Q: A tyrosine on a loop of the target lies against a helix of this 93-residue minibinder. The target is a polymerase nucleotidyl transferase domain-containing protein from the Patescibacteria group.

Target: MTSAVSDYIQQFVFNLRASRIPFSQVILFGSHAKGKTHAWSDLDLCVVSDVFGEDFQKETILLTKLLPKGDMPVDIIPYSINSFSDKYDPLAKEIRETGVLVS

Starting binder: MVIKSVKLDGDVVYVYTEDGRVIRIFKESEDAIVSELVDHYIVELEKELKEEGKSDKEVEKIIKSKYSNEIRIRASMLMLFRRKVREELRRNQ

This is the structural model for those sequences.
Amino acid sequence: MTSAVSDYIQQFVFNLRASRIPFSQVILFGSHAKGKTHAWSDLDLCVVSDVFGEDFQKETILLTKLLPKGDMPVDIIPYSINSFSDKYDPLAKEIRETGVLVS
Amino acid sequence: MVIKSVKLDGDVVYVYTEDGRVIRIFKESEDAIVSELVDHYIVELEKELKEEGKSDKEVEKIIKSKYSNEIRIRASMLMLFRRKVREELRRNQ
């Protein structure tokens, strides 16, 4: 993980805390978590929180608004604690098995 | 259903699963591809639940729960598919 990616994630986590949205985990996944990156790779982030689960689209928009400004392509997905623990959710399974906890 | 990799060959998308299956999809639109992947996910989930020994009643309950969360499952499948497409495109550069 490059220092530019690390700084971007740290700013996002700062924004998340400043907004007072409670969360239990912020997880980096995908190519950046596996160390197989180049300048054009999307940043894949997952936020796990007890306040998610009611409206996936609204929650995704909320997290997207907290992303730092820049030209880094970012995919971000909210999970509730329950939905993140679902062993039959293939994306959640991949994040649990290959993701890197970043906060 | 765990997507291992994706191959793009003309108008056809080949989706390779971790359990060795290949899903062949004509590339009409991303939404159509995701819909087919969700359908395959549901079929394979039903099969997996039965193999785990769950009763028909338990299987129906779990499948119904997944359909009620369709927006989330579609979004998860879309993210998985797009990520595997990006990985395939990187291998070809």
């Amino acid at each position: 993980m490059t220092s530019a990616v690390s700084d971007y994630i740290q700013q996002f986590v700062f924004n998340l805390r400043a907004s007072r949205i409670p969360f239990s985990q912020v997880i980096l996944f995908g190519s950046h978590a596996k160390g197989k990156t180049h300048a054009w790779s999307d940043l894949d982030l997952c936020v796990v929180s007890d306040v998610f689960g009611e409206d996936f689209q609204k929650e995704t928009i909320l997290l997207t608004k907290l992303l730092p400004k820049g030209d880094m392509p970012v995919d971000i997905i909210p999970y509730s604690i329950n939905s993140f623990s679902d062993k039959y959710d293939p994306l959640a399974k991949e994040i649990r098995e290959t993701g890197v906890l970043v906060s | 259903m765990v997507i291992k990799s994706v191959k793009l060959d003309g108008d056809v998308v080949y989706v390779y699963t971790e359990d060795g299956r290949v899903i062949r999809i004509f590339k009409e639109s991303e939404d159509a591809i995701v819909s087919e992947l969700v359908d395959h996910y549901i079929v394979e989930l039903e099969k997996e639940l039965k193999e785990e020994g769950k009763s028909d009643k338990e299987v129906e309950k779990i499948i119904k729960s997944k359909y009620s969360n369709e927006i989330r499952i579609r979004a998860s499948m879309l993210m998985l598919f797009r990520r595997k497409v990006r990985e395939e495109l990187r291998r070809n550069q």

How do they meet?

A: Binder helix 1 rests on that tyrosine, Y88, while helix 2 runs past the target's F56, F29 and L91. All structures and outcomes here are computed, not measured.

Q: Binder L45 touches target Y88. Binder R83 touches target G30 and pairs with E94, close to K34. Is L45E/R83I predicted to strengthen or weaken binding?

A: Predicted to strengthen it, making this the running best. E45 still meets Y88, and I83 sits against target F29 and G30. Nonpolar packing without repulsion from K34 may help, though neither mutation is tested alone.

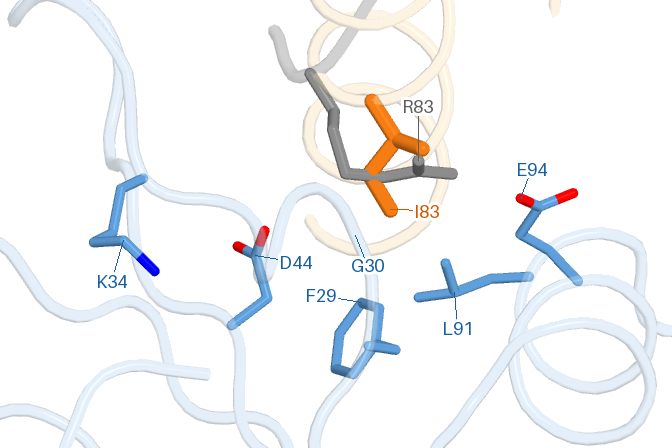
R83I near target F29, G30, K34 and E94, with the old side chain gray, the new orange and target residues blue. In every panel, a dashed line is a polar contact in that particular model; a bond that most other predictions lack is treated as absent in the text.

Q: Binder M79 nestles among target F29, D75, I77 and L91. Is M79N likely to strengthen binding?

A: No, it probably weakens it greatly. N79 keeps only L91, and the binder shifts. A short, polar side chain seems ill suited to this largely hydrophobic patch.

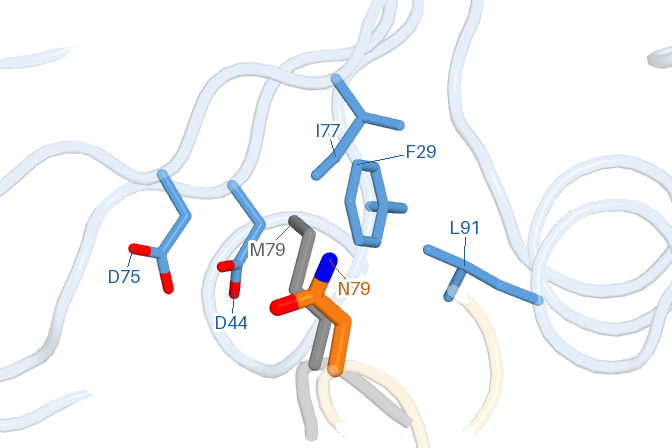
M79N with target F29, D75, I77 and L91.

Q: Binder R72 touches target F56 and pairs with D89. Does R72I favour or disfavour binding?

A: It strongly disfavours predicted binding. I72 keeps F56 but loses the salt bridge, and the binder moves. Isoleucine's branched shape may fit poorly here.

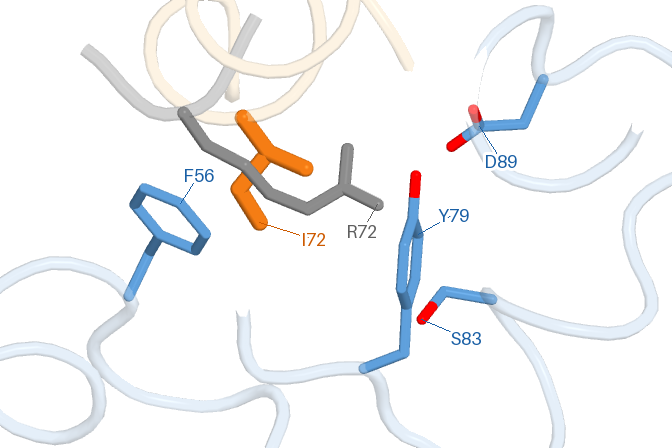
R72I with target F56 and D89.

Q: Binder I42, in helix 1, has no stable target contact. What's the likely effect of I42L?

A: Likely a gain in binding, and it is carried forward. L42 has no stable partner either, so contacts don't explain the gain.

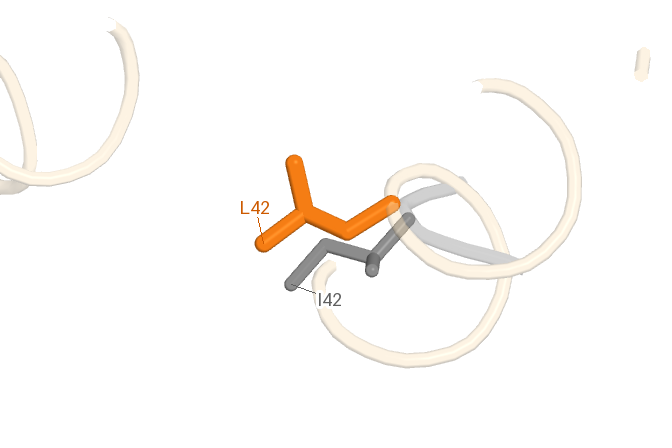
I42L, with no target residue close enough to draw.

Q: Binder K66 pairs with target D86, and R72 leans on target F56. Should K66R/R72A strengthen or weaken binding?

A: It is predicted to weaken it. Both contacts persist, but binder I71 leaves F56. Looser packing may matter, though neither mutation can be singled out.

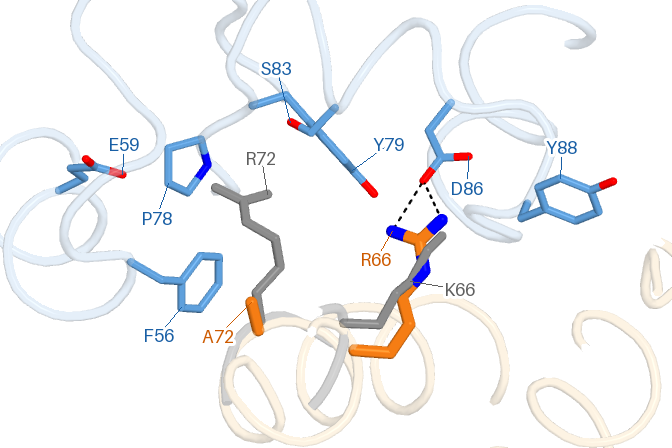
K66R/R72A with target F56 and D86.

Q: Binder V2 touches target K93, E45 and E48 touch target Y88, and R72 meets target F56. Is V2G/E45L/E48R/R72A likely to strengthen binding?

A: Yes, likely, and all four join the running best. G2 grazes target P90, the Y88 and F56 contacts remain, and binder E18 now pairs with K93. Removing negative charge near target D86 may help, but the credit cannot be divided.

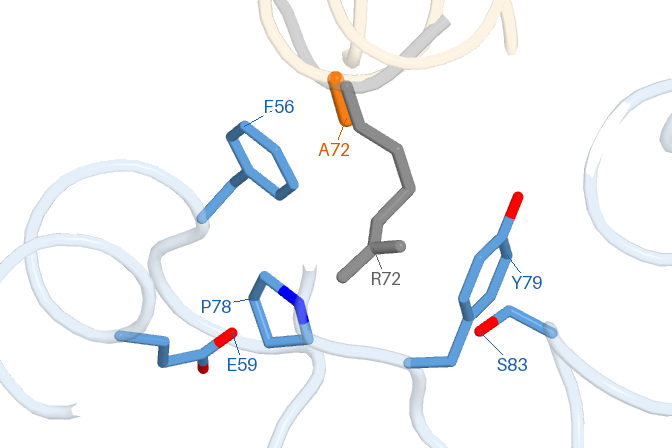
R72A with target F56 and Y79.

Q: Binder N92, ending helix 2, has no lasting target contact. Comment on whether N92R favours binding.

A: It is predicted neither to help nor to hurt, and is not kept. R92 also finds no partner, which may be why.

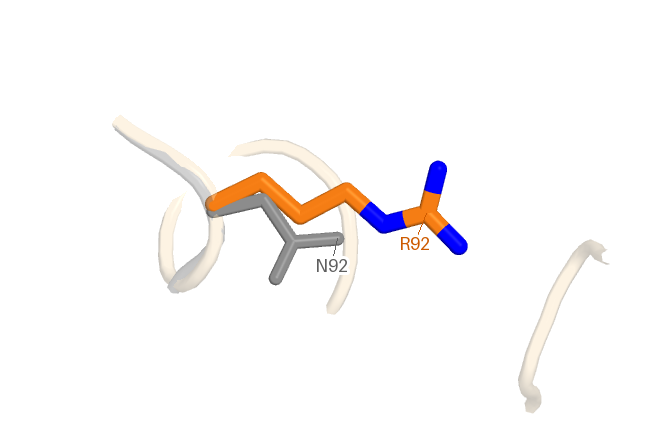
N92R, with no target residue within drawing range.

Q: Binder S76 touches target L91, M79 fills its hydrophobic patch, I83 meets target F29 and G30, and R90 hydrogen-bonds to target K36's backbone. What's the likely effect of S76A/M79L/I83V/R90A?

A: Likely no real change, so the running best stands. A90 loses its contact, while the others keep theirs. Leucine apparently supplies enough nonpolar bulk at 79.

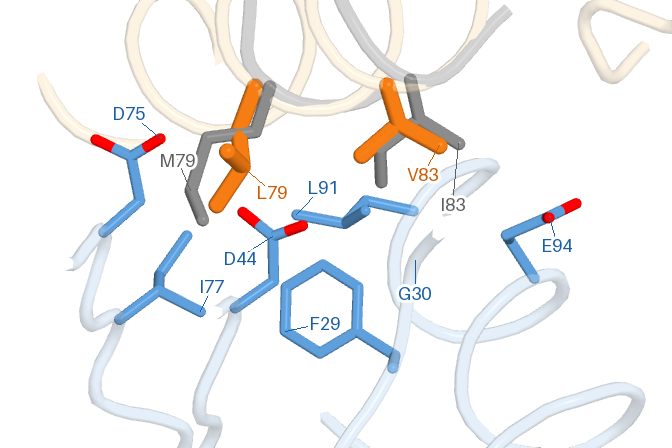
M79L/I83V with target F29, G30, I77 and L91.

Q: Binder G2 grazes target P90, and E18 pairs with target K93. Binder E52 engages target K87 and Y88, and I71 covers target F56 and Q57. Is G2A/E18F/E52L/I71E predicted to strengthen or weaken binding?

A: Predicted to weaken it. A2 brushes K93, both salt bridges vanish, and L52 and E71 hardly reach the target. Binder R48 and L49 also leave Y88. Any of these losses could contribute.

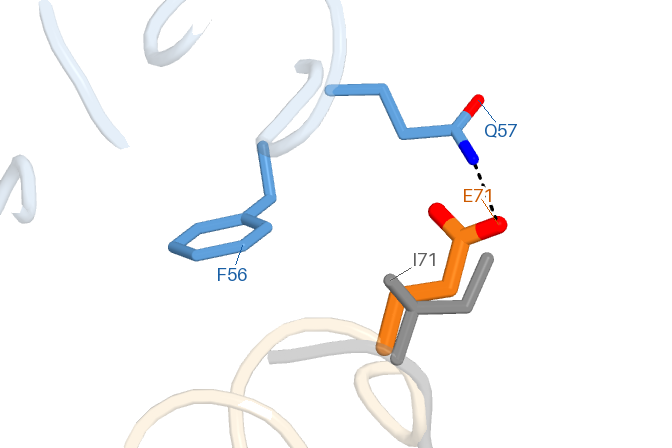
I71E with target F56 and Q57.

Q: Binder I71 rests on target F56 and Q57, while E87 pairs with target K34. Is I71T/E87P likely to strengthen binding?

A: No, it probably weakens it sharply. T71 keeps only Q57, and P87 loses the salt bridge. Proline, lacking a backbone amide hydrogen, may also disrupt helix 2.

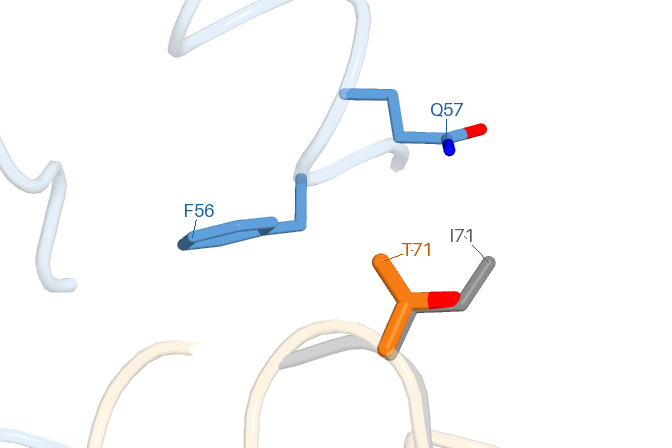
I71T with target F56 and Q57.

Q: Binder T17, in strand 2, has no stable target contact. Does T17Y favour or disfavour binding?

A: It favours predicted binding and joins the running best. Y17 has no stable partner either. Binder M1 gains contact with target Y88 as binder Y41 loses its hydrogen bond to that residue's backbone, so the effect may be indirect.

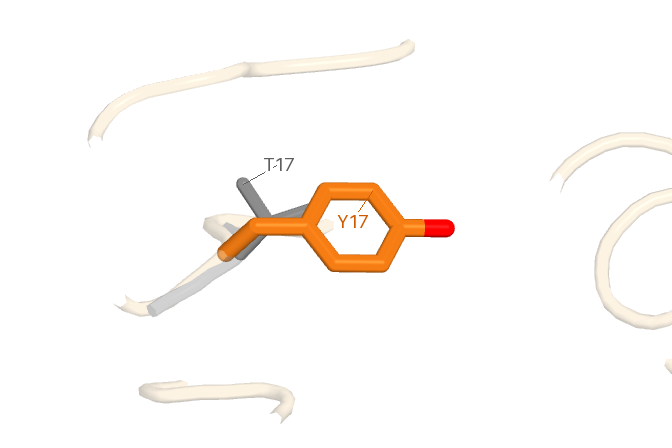
T17Y, with no target residue near enough to show.

Q: Binder E18 pairs with target K93, and E52 with target K87. Binder L49 and E52 touch target Y88, and A72 touches target F56. What's the likely effect of E18Q/L49A/E52R/A72G?

A: Likely a large loss in binding. Q18 and G72 only skim the target, A49 and R52 leave Y88, and R52 faces positive K87. Lost packing, repulsion and glycine's flexibility could all contribute.

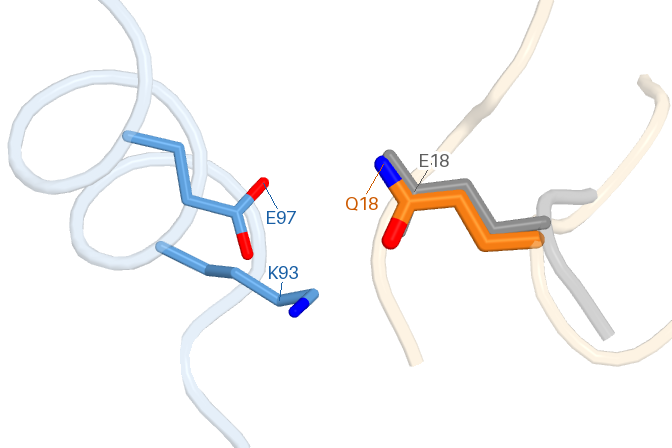
E18Q with target K93 and E97.

Q: Binder E52 engages target K87 and Y88, and R86 pairs with target D42 and D44. Binder S76 meets target L91, and I83 target F29 and G30. Should E52A/S76A/I83V/R86A strengthen or weaken binding?

A: Neither; predicted binding stays about the same, and the design is not kept. A76 and V83 preserve their packing, while A52 just brushes Y88 and A86 loses contact. Those salt bridges appear dispensable here.

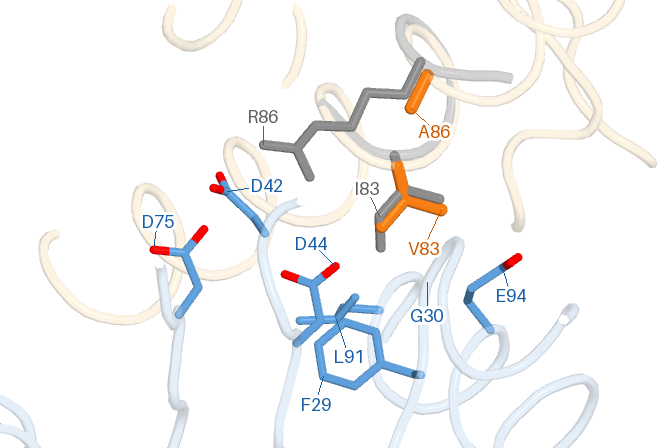
I83V/R86A with target F29, G30, D42 and D44.

Q: Binder Y41, L45, E87 and Q93 meet target P90, Y88, K34 and H38, respectively. Is Y41W/L45M/E87S/Q93E likely to strengthen binding?

A: No, it probably weakens it. W41 and M45 keep their packing, and W41 hydrogen-bonds to Y88's backbone. Losing the K34 salt bridge and H38 hydrogen bond may outweigh that.

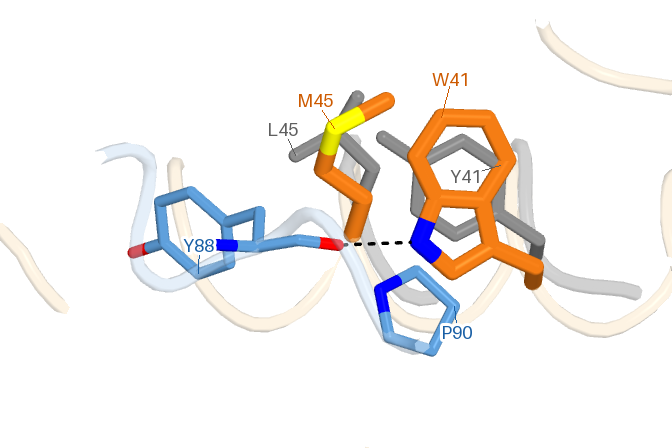
Y41W/L45M with target Y88 and P90.

Q: Binder E18, E52 and K84 pair with target K93, K87 and E94, respectively, and R86 with target D42 and D44. Comment on whether E18K/E52D/K84L/R86V favours or disfavours binding.

A: It disfavours predicted binding. D52 keeps its partners, but the other salt bridges disappear. K18 now puts positive charge beside K93, a plausible cost.

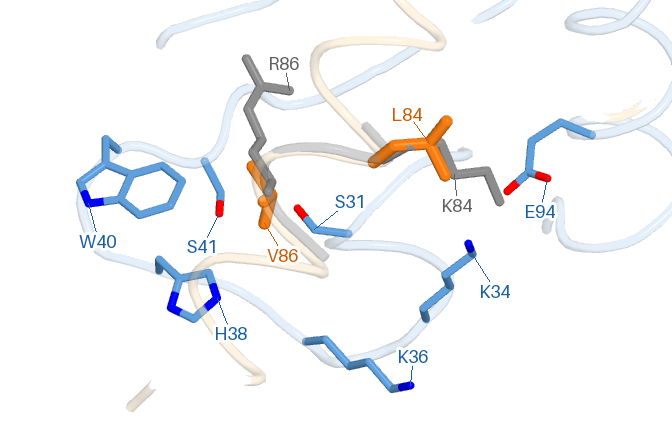
K84L/R86V with target K34, K36, H38 and E94.

Q: Binder R86 bridges target D42 and D44. What's the likely effect of R86K alone?

A: Likely no real change, so arginine stays. K86 holds neither aspartate, again suggesting that these pairings add little.

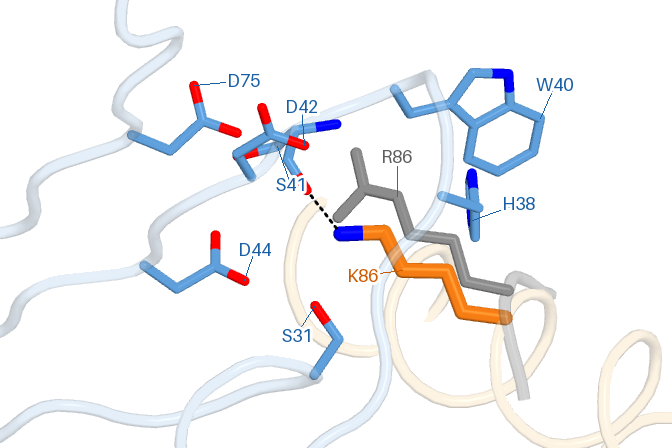
R86K with target D42 and D44.

Q: Binder L45 lies against target Y88. Is L45K predicted to strengthen or weaken binding?

A: Predicted to weaken it. K45 keeps Y88 and adds a salt bridge to target D86, so the contacts alone don't explain the loss. Stripping water from lysine may cost more than the pairing returns.

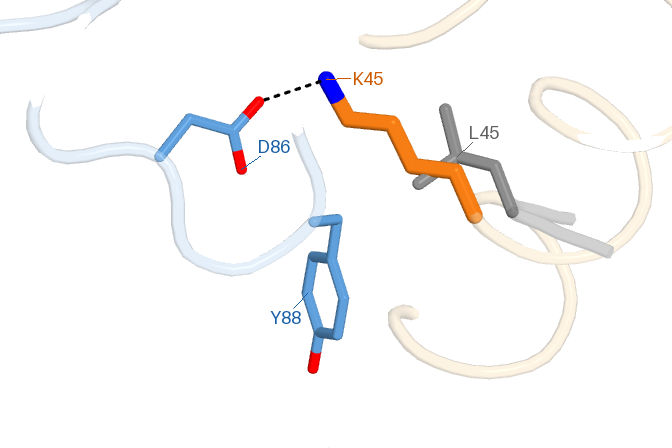
L45K with target D86 and Y88.

Q: Which design is best overall?

A: The one carrying V2G/T17Y/I42L/E48R/R72A/R83I, with L45 restored. It is predicted to bind far better than the start, with a confidently modelled interface.

Final binder: MGIKSVKLDGDVVYVYYEDGRVIRIFKESEDAIVSELVDHYLVELEKRLKEEGKSDKEVEKIIKSKYSNEIAIRASMLMLFRIKVREELRRNQ

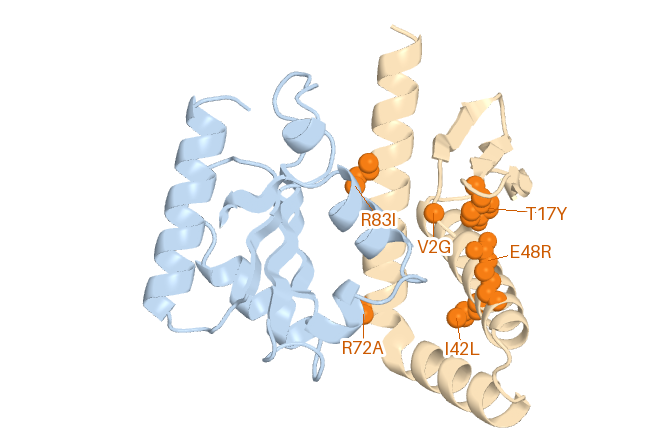
The final complex, with the target pale blue, the binder pale orange and side chains that differ from the start as orange spheres.

Q: What does this target want from a binder?

A: The predictions favour nonpolar packing along helix 2: methionine or leucine at 79 against target F29, I77 and L91, isoleucine or valine at 83 against target F29 and G30, and I71 with a small A72 against target F56. On helix 1, they favour L45 and L49 around target Y88, with Y41 on target P90. Binder L42 and Y17 help without stable target contacts.

Acidic binder residues at 18 and 87, facing target K93 and K34, look worth keeping, though the evidence comes only from combined mutations. Salt bridges from binder 52 and 86 seem optional.

The predictions argue against asparagine at 79, isoleucine at 72 and lysine at 45. Less certainly, they disfavour proline or glycine within helix 2, and positive charges facing target K87 or K93.